The target is an MmcQ/YjbR family DNA-binding protein from Alphaproteobacteria.

Target sequence: MATLDDLRRLSLALPGAHEVTYKGAPWFNVGRKTFALVWNDRAVLKLDRAHQDLLFEIRPDVFQPCKVATVHWSYVDLAALEDAELETLVREAWTQIVPKKVSRAAG

Starting binder sequence: SNFTEEESEFFFQSFLAFADIYDAAPEPLTEKQVAELVFEHLKRLGIKPSRREAEIVRLAAREFLEMLEAAQ

Predicted complex (target, then binder):
């Protein structure tokens, strides 16, 4: 089961990532762009649209859309994820906001 | 007593829309410009905000820009 500490660790391990605290919760940014954050004890990740659509269909109890935000933001239940699943999703989120040169170099 | 759970979630999701819109803009945007683009985004989603929801959007725009300033 993944935790907030796992989200923080995996997010901060990515190139250029840093944490901003907003209203007592972490937001994980590269520069001014956010790829992951916590709101009201829920993780929120900026995922690939096609991948989100699949996750909303096959795991609707774990992944839910932020209906007012753009189609790229998903609520994610961390407690329902293994560390490897979370790591993959966090890396995907990071790739949504970084230049392709940076994301390809990080793998 | 001021925000219901639904209003708080609407505030937060408006805040996230600002992050995306602000980052996509070719030029820095003012608070009013960001809020107007969020209203256009809501319209594209078929969401017609109430008067109170519109005030929540404007508040979220202000707080988003304040968060960016605090992060510098």
């Amino acid at each position: 089961m993944a935790t907030l500490d796992d989200l923080r660790r995996l997010s901060l391990a990515l190139p250029g990532a840093h944490e901003v605290t907003y209203k007592g919760a972490p937001w994980f940014n590269v520069g001014r762009k956010t790829f992951a954050l916590v709101w009201n004890d829920r993780a929120v990740l900026k995922l690939d649209r096609a991948h989100q659509d699949l996750l909303f269909e096959i795991r609707p109890d774990v992944f839910q859309p932020c209906k007012v935000a753009t189609v790229h933001w998903s609520y994610v239940d961390l407690a329902a994820l293994e560390d490897a699943e979370l790591e993959t999703l966090v890396r995907e989120a990071w790739t949504q906001i970084v230049p392709k040169k940076v994301s390809r170099a990080a793998g | 007593s001021n925000f219901t759970e639904e209003e708080s979630e609407f505030f937060f999701q408006s805040f996230l829309a600002f992050a995306d819109i602000y980052d996509a803009a070719p030029e820095p945007l003012t608070e009013k410009q960001v809020a107007e683009l969020v209203f256009e985004h809501l319209k594209r989603l078929g969401i017609k905000p109430s008067r109170r929801e519109a005030e929540i959007v404007r508040l979220a725009a202000r707080e988003f820009l304040e968060m960016l300033e605090a992060a510098q």

Every structure and every effect on binding described here is a computational prediction, not a measurement.

## Positions 12 and 63

What happens when the binder takes F to H at position 12 and E to I at position 63? Predicted affinity is lower, so the starting design stays. In helix 1, F12 lies against the target's W27, L37, W39 and V44, while E63 in helix 3 bonds with the target's Y22 and K23. The variant cannot be placed reliably. Histidine may be too polar for the greasy patch, and isoleucine cannot make glutamate's bonds, so either could be responsible.

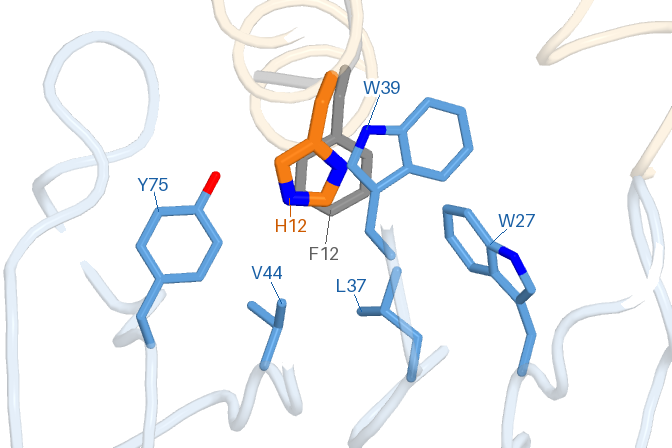
F to H at position 12, with the old side chain gray, the new one orange, and target residues W27, L37, W39, V44 and Y75 blue. Dashes in these pictures mark polar contacts in a single prediction; the text follows the consensus of the predictions, so the two can differ.

## Proline at position 9

How does helix 1 respond to E to P at position 9? The mutation is predicted to destabilize the complex greatly and is dropped. The binder's E9 makes a salt bridge to the target's R42 and a hydrogen bond to its Y75. The variant has no dependable model, but proline lacks a backbone amide hydrogen and probably disturbs the helix as well as removing those bonds.

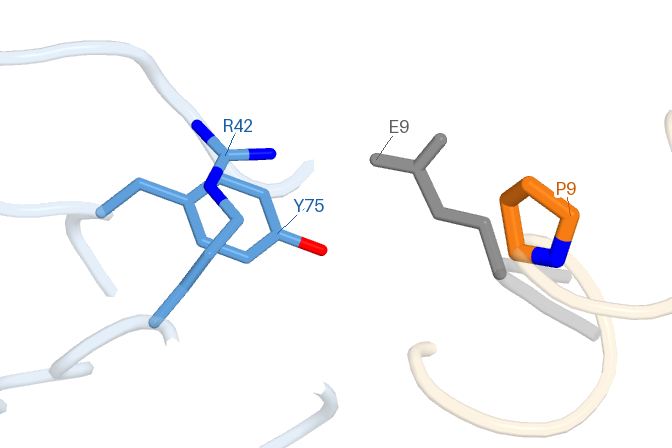
E to P at position 9, beside target residues R42 and Y75.

## Leucine at position 12

What about F to L at position 12 alone? Predicted affinity is much higher, and this becomes the best design so far. L12 keeps contact with the target's W27, L37 and W39 but not V44, and the binder's S8 gains hydrogen bonds to the target's W39 and N40. A smaller hydrophobic side chain may let the helix settle more snugly.

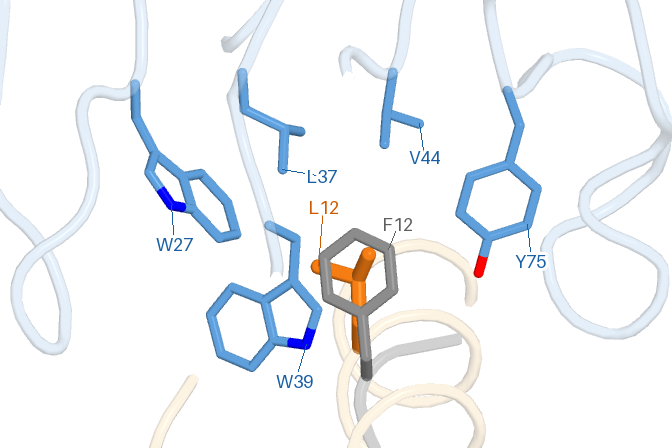
F to L at position 12, among target residues W27, L37, W39 and V44.

## Tyrosine at position 5

Does E to Y at position 5 make a difference? Predicted affinity is about the same, and the mutation is not kept. Early in helix 1, glutamate only grazes the target's N40, whereas tyrosine rests on it and hydrogen-bonds to the target's R42. The binder's Y22 and D23 meanwhile lose their contacts with the target's R32, perhaps offsetting the gain.

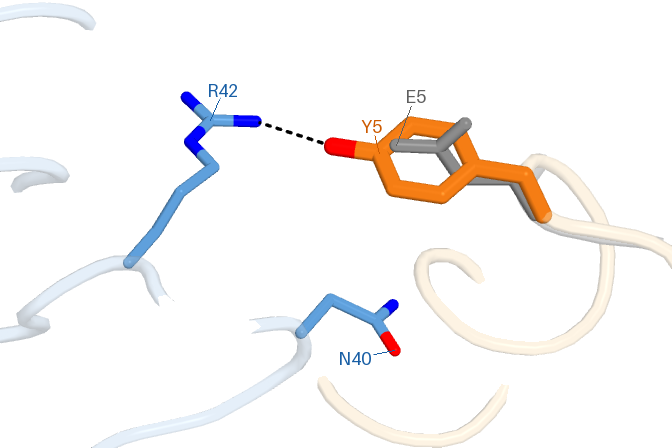
E to Y at position 5, near target residues N40 and R42.

## Positions 12, 23 and 63

What follows from L to G at position 12, D to L at position 23 and E to Q at position 63? Together they are predicted to destabilize the complex severely, and none is kept. The new arrangement is uncertain. Glycine has no side chain to cover the target's W27, L37 and W39, and the other mutations remove charges paired with its R32 and K23. Their separate costs are unknown.

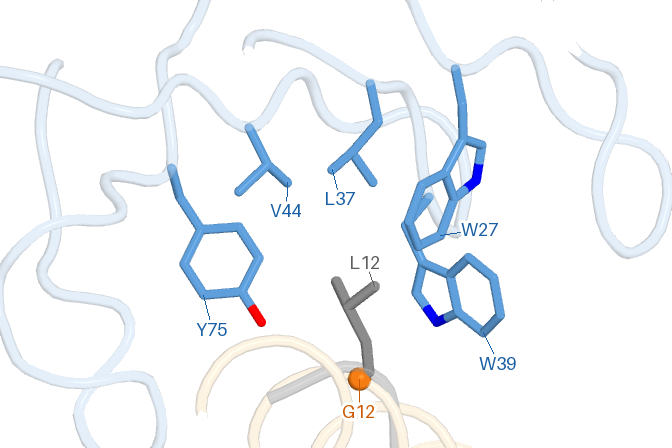
L to G at position 12, overlaid on the earlier pose with target residues W27, L37 and W39.

## Positions 9, 41 and 63

How does a variant fare with E to I at position 9, H to T at position 41 and E to W at position 63? Its predicted affinity is far lower, so it is set aside. The original residues, one per helix, make polar bonds to the target: E9 to R42, H41 to the V68 backbone, and E63 to Y22 and K23. Losing these could explain the result, though no reliable structure shows it.

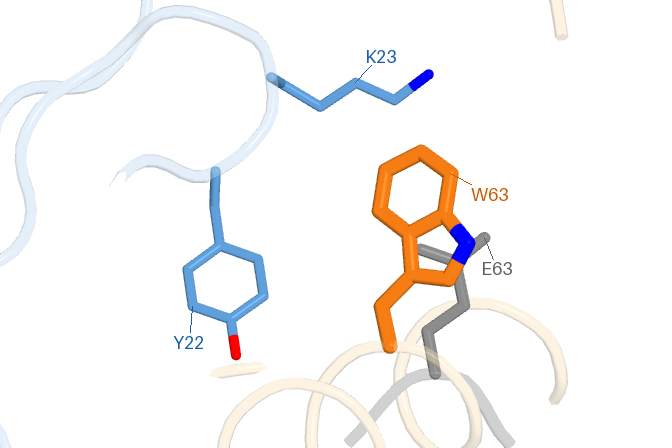
E to W at position 63, beside target residues Y22 and K23.

## Isoleucine at position 13

What does Q to I at position 13 do? It is predicted to destabilize the complex strongly, and glutamine stays. From the middle of helix 1, Q13 touches the target's C66 and V68 and hydrogen-bonds to its V68 backbone and Y75. Isoleucine touches the target's C66 and K67, but its side chain cannot form hydrogen bonds, and the binder's L12 loses the target's L37. This site appears to favor a slender side chain with a polar tip.

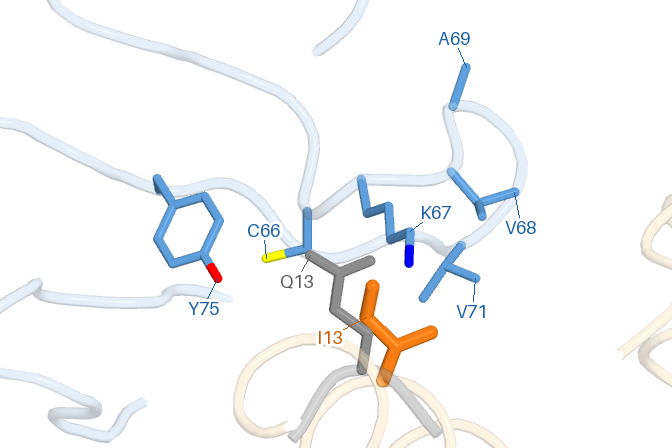
Q to I at position 13, with target residues C66, K67, V68 and Y75.

## Methionine at position 11

Where does F to M at position 11 lead? To lower predicted affinity, so phenylalanine remains. Its ring, on helix 1, lies against the target's K23 and W39, while methionine only brushes the target's Y22 and K23. A flexible chain seems to cover this surface less well than a broad ring.

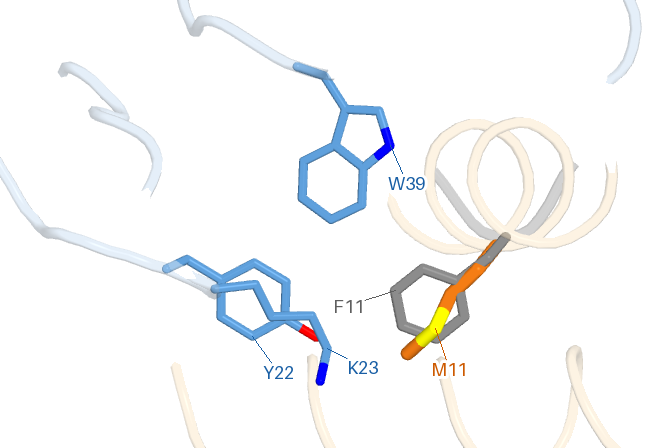
F to M at position 11, near target residues Y22, K23 and W39.

## Glutamine at position 22

What is the effect of Y to Q at position 22 of the binder? Predicted affinity falls, and the mutation is discarded. This tyrosine, late in helix 1, leans on the target's R32, while glutamine finds no lasting partner. The binder's D23 and L68 also let go of R32. These losses are only a partial explanation, since the position 5 variant sheds some of the same contacts without penalty.

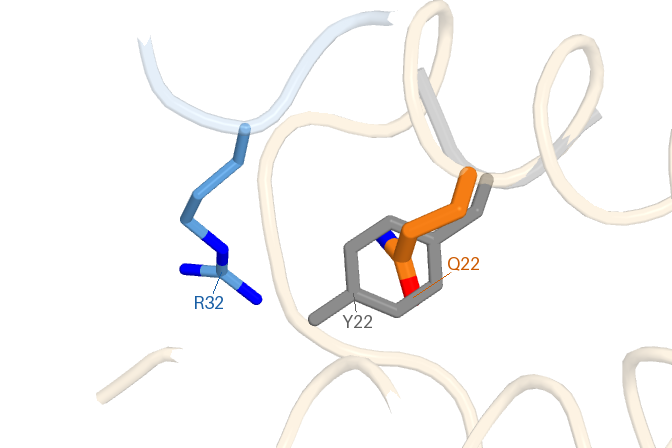
Y to Q at binder position 22, beside target residue R32.

## Histidine at position 11

How does F to H at position 11 compare with the best design so far? It is predicted to destabilize the complex, and F11 again stays. Histidine reaches the target's K23 but not W39, and the binder's E63 loses its hydrogen bond to the target's Y22. Both methionine and histidine give up W39, suggesting that a large nonpolar ring is useful for reaching it.

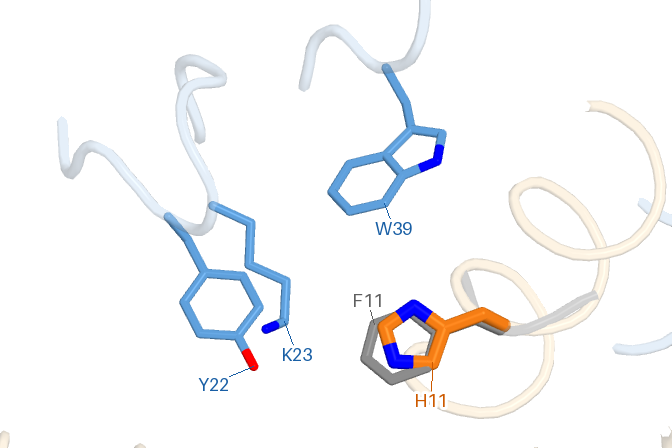
F to H at position 11, with target residues Y22, K23 and W39.

## Positions 12, 13 and 23

What comes of L to Y at position 12, Q to W at position 13 and D to W at position 23? Predicted affinity drops sharply, and all three are left behind. No trustworthy placement emerges. Bulky rings may crowd the target's W27 and L37, where leucine fits, and its C66 and V68, where glutamine fits. The charge facing the target's R32 also disappears.

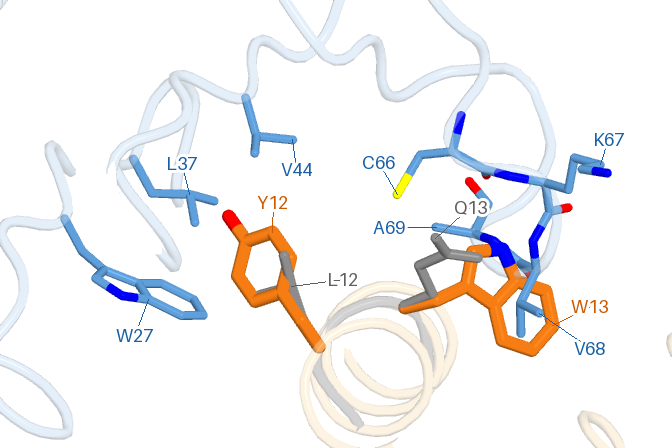
Q to W at position 13 and L to Y at position 12, overlaid on the earlier pose with target residues W27, L37, C66 and V68.

## Positions 15 and 45

And F to P at position 15 with L to F at position 45? The pair is predicted to destabilize the complex greatly and is rejected. The binder's F15 sits against the target's Y22 and W27, while L45 in helix 2 skims the target's K67 and V68. The variant's contacts are uncertain. Proline could both cost aromatic packing and bend helix 1, but it is not tested alone here.

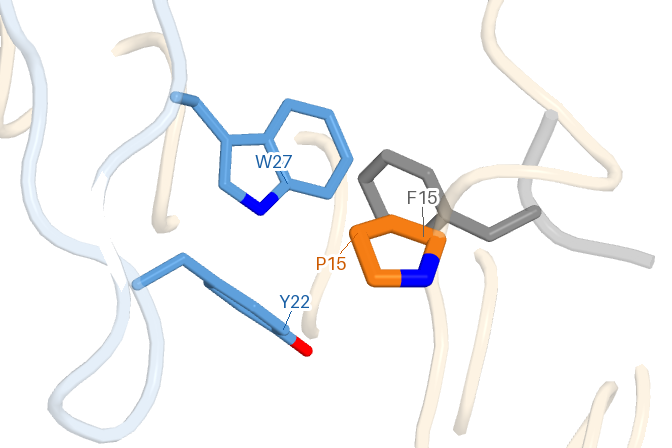
F to P at position 15, beside target residues Y22 and W27.

## Positions 67 and 71

What do M to F at position 67 and A to N at position 71 bring to helix 3? They are predicted to stabilize the complex, and both join the best design so far. Methionine hardly reaches the target's Y22, but phenylalanine meets both that ring and the target's W27. Asparagine touches the target's V20 and R32, where alanine has no steady partner. Either gain may outweigh the contacts that the binder's Y22 and D23 lose with R32.

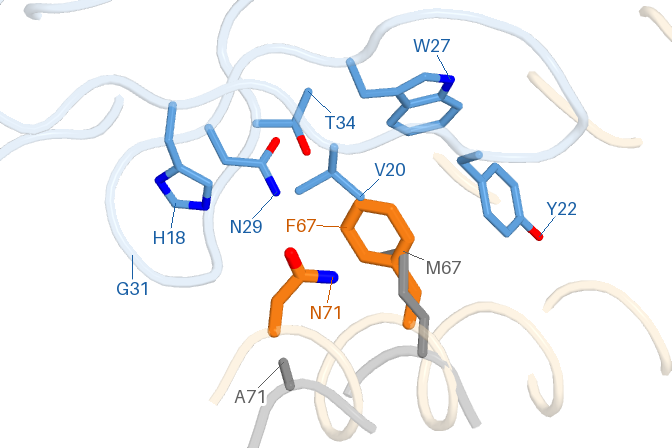
M to F at position 67 and A to N at position 71, with target residues including V20, Y22 and W27.

## Positions 5, 18 and 36

What if E to Y at position 5 comes with F to A at position 18 and E to R at position 36? Predicted affinity is higher, and all three are carried forward. Y5 gains contact with the target's N40, to which the binder's E9 now hydrogen-bonds. Positions 18 in helix 1 and 36 in helix 2 have no steady target contact before or after. Since Y5 alone is neutral in an earlier design, the contacts do not settle the cause.

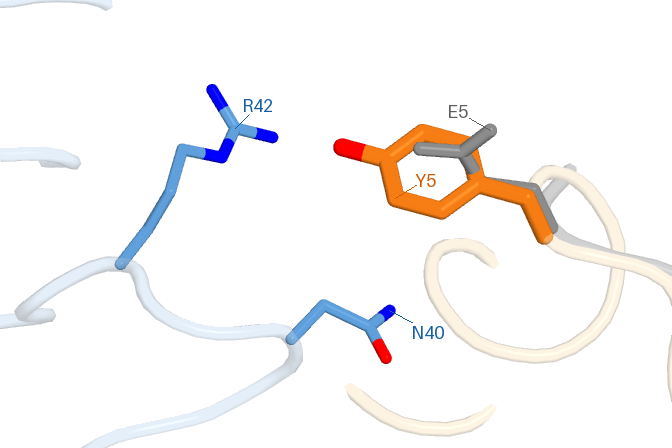
E to Y at position 5, beside target residues N40 and R42.

## Positions 9, 11 and 67

How do E to A at position 9, F to L at position 11 and F to S at position 67 act together? They leave predicted affinity much lower and are not adopted. Each smaller side chain gives up part of the target: A9 loses the bonds to N40, R42 and Y75, L11 loses W39, and S67 loses Y22 and W27. The cost may well be shared.

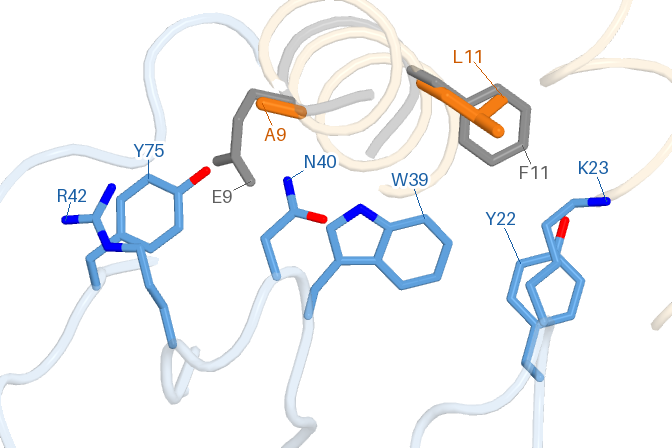
E to A at position 9 and F to L at position 11, with target residues K23, W39, N40, R42 and Y75.

## Alanine at position 14

Does S to A at position 14 shift the balance? Predicted affinity is essentially unchanged, and serine stays. Either residue on helix 1 only grazes the target's V68, so the hydroxyl appears to contribute little. A new contact between the binder's Q13 and the target's A69 brings no evident benefit.

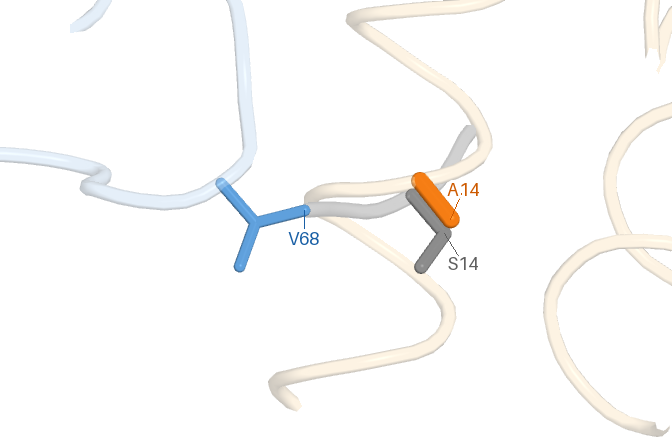
S to A at position 14, near target residue V68.

## Positions 9 and 16

What results from E to D at position 9 and L to E at position 16? These mutations are predicted to destabilize the complex heavily, and neither is retained. The binder shifts, with D9 leaving the target's N40 and R42 for its C66 and K67. L16 lies on the target's W27, L37 and W73; glutamate keeps only W73 and adds a salt bridge to the target's K46. That bridge may not repay placing a charge on a hydrophobic surface, though the shorter D9 could also contribute.

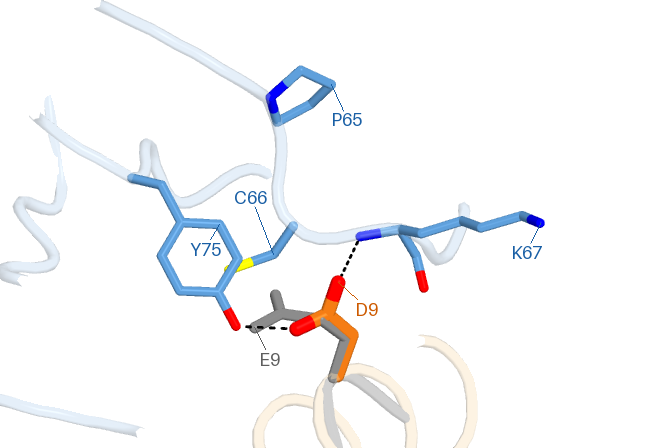
E to D at position 9, with the old binder overlaid on the new pose near target residues P65, C66, K67 and Y75.

## Methionine at position 9

What happens with E to M at position 9 alone? Predicted affinity holds about level, and E9 is kept. Methionine trades the polar bonds to the target's N40, R42 and Y75 for packing against its W39, N40 and Y75, while the binder's Q13 loses its bonds to the target backbone. Packing by a long side chain can apparently stand in for the salt bridge.

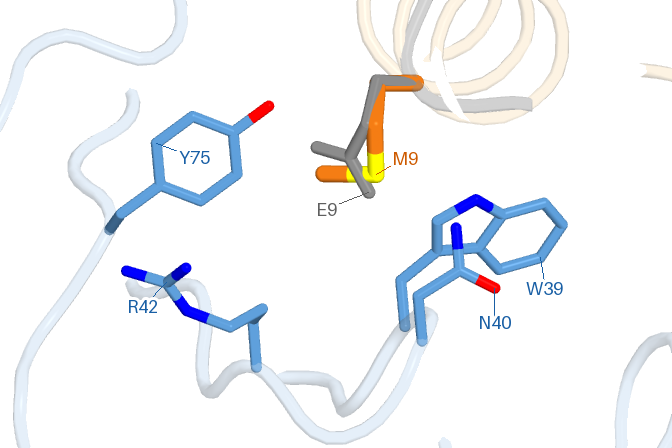
E to M at position 9, among target residues W39, N40, R42 and Y75.

## Valine at position 47

How much does I to V at position 47 matter? The predicted stability of the complex is about the same, so isoleucine stays. This binder loop residue only just reaches the target's V68, and the shorter valine makes no steady contact. The binder's Q13 also loses its bond to the target's K67 backbone, at no apparent cost.

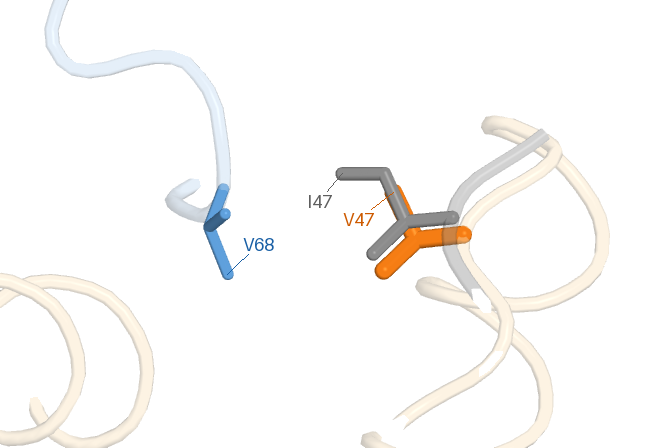
I to V at position 47, near target residue V68.

## The design and its target

The best design overall is the variant made at positions 5, 18 and 36, which also inherits L12, F67 and N71. Its predicted affinity is much higher than the starting design's, and its interface is modelled with confidence.

Final binder sequence: SNFTYEESEFFLQSFLAAADIYDAAPEPLTEKQVARLVFEHLKRLGIKPSRREAEIVRLAAREFLEFLEANQ

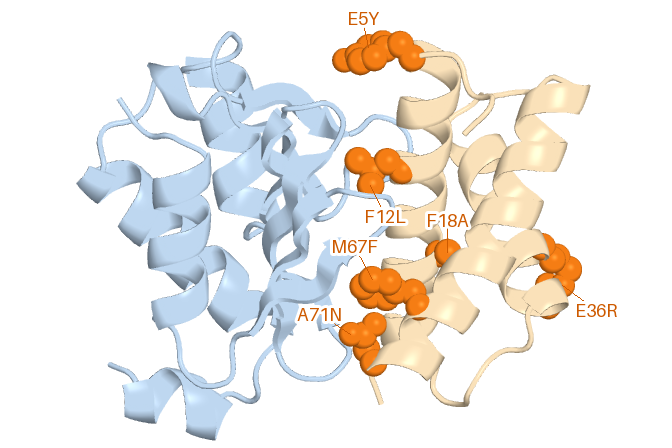
The whole final complex, with the target pale blue, the binder pale orange and side chains that differ from the start as orange spheres.

The predictions favor a binder whose first helix covers the target's Y22, W27, L37, W39 and W73 with hydrophobic side chains. Size matters: leucine does much better than phenylalanine at binder position 12, while phenylalanine beats methionine and histidine at 11. The binder's F15, L16 and, from helix 3, F67 complete this cover, although they are tested only alongside other mutations.

Around that core, the predictions favor glutamine at position 13, hydrogen-bonded to the target's Y75, and a long side chain at 9, either glutamate or methionine. Tyrosine is preferred to glutamine at binder position 22. In the final model, the binder's D20, D23 and E63 pair with the target's K46, K33 and K23, and the binder's F10, H41, L42 and L45 surround the target's V68. The single mutations at binder positions 5, 14 and 47 change little.

The predictions argue against proline in helix 1 and isoleucine at 13. Less directly, the combined variants warn against a charge at 16, glycine or polar rings at 12, and shrinking several contact residues at once.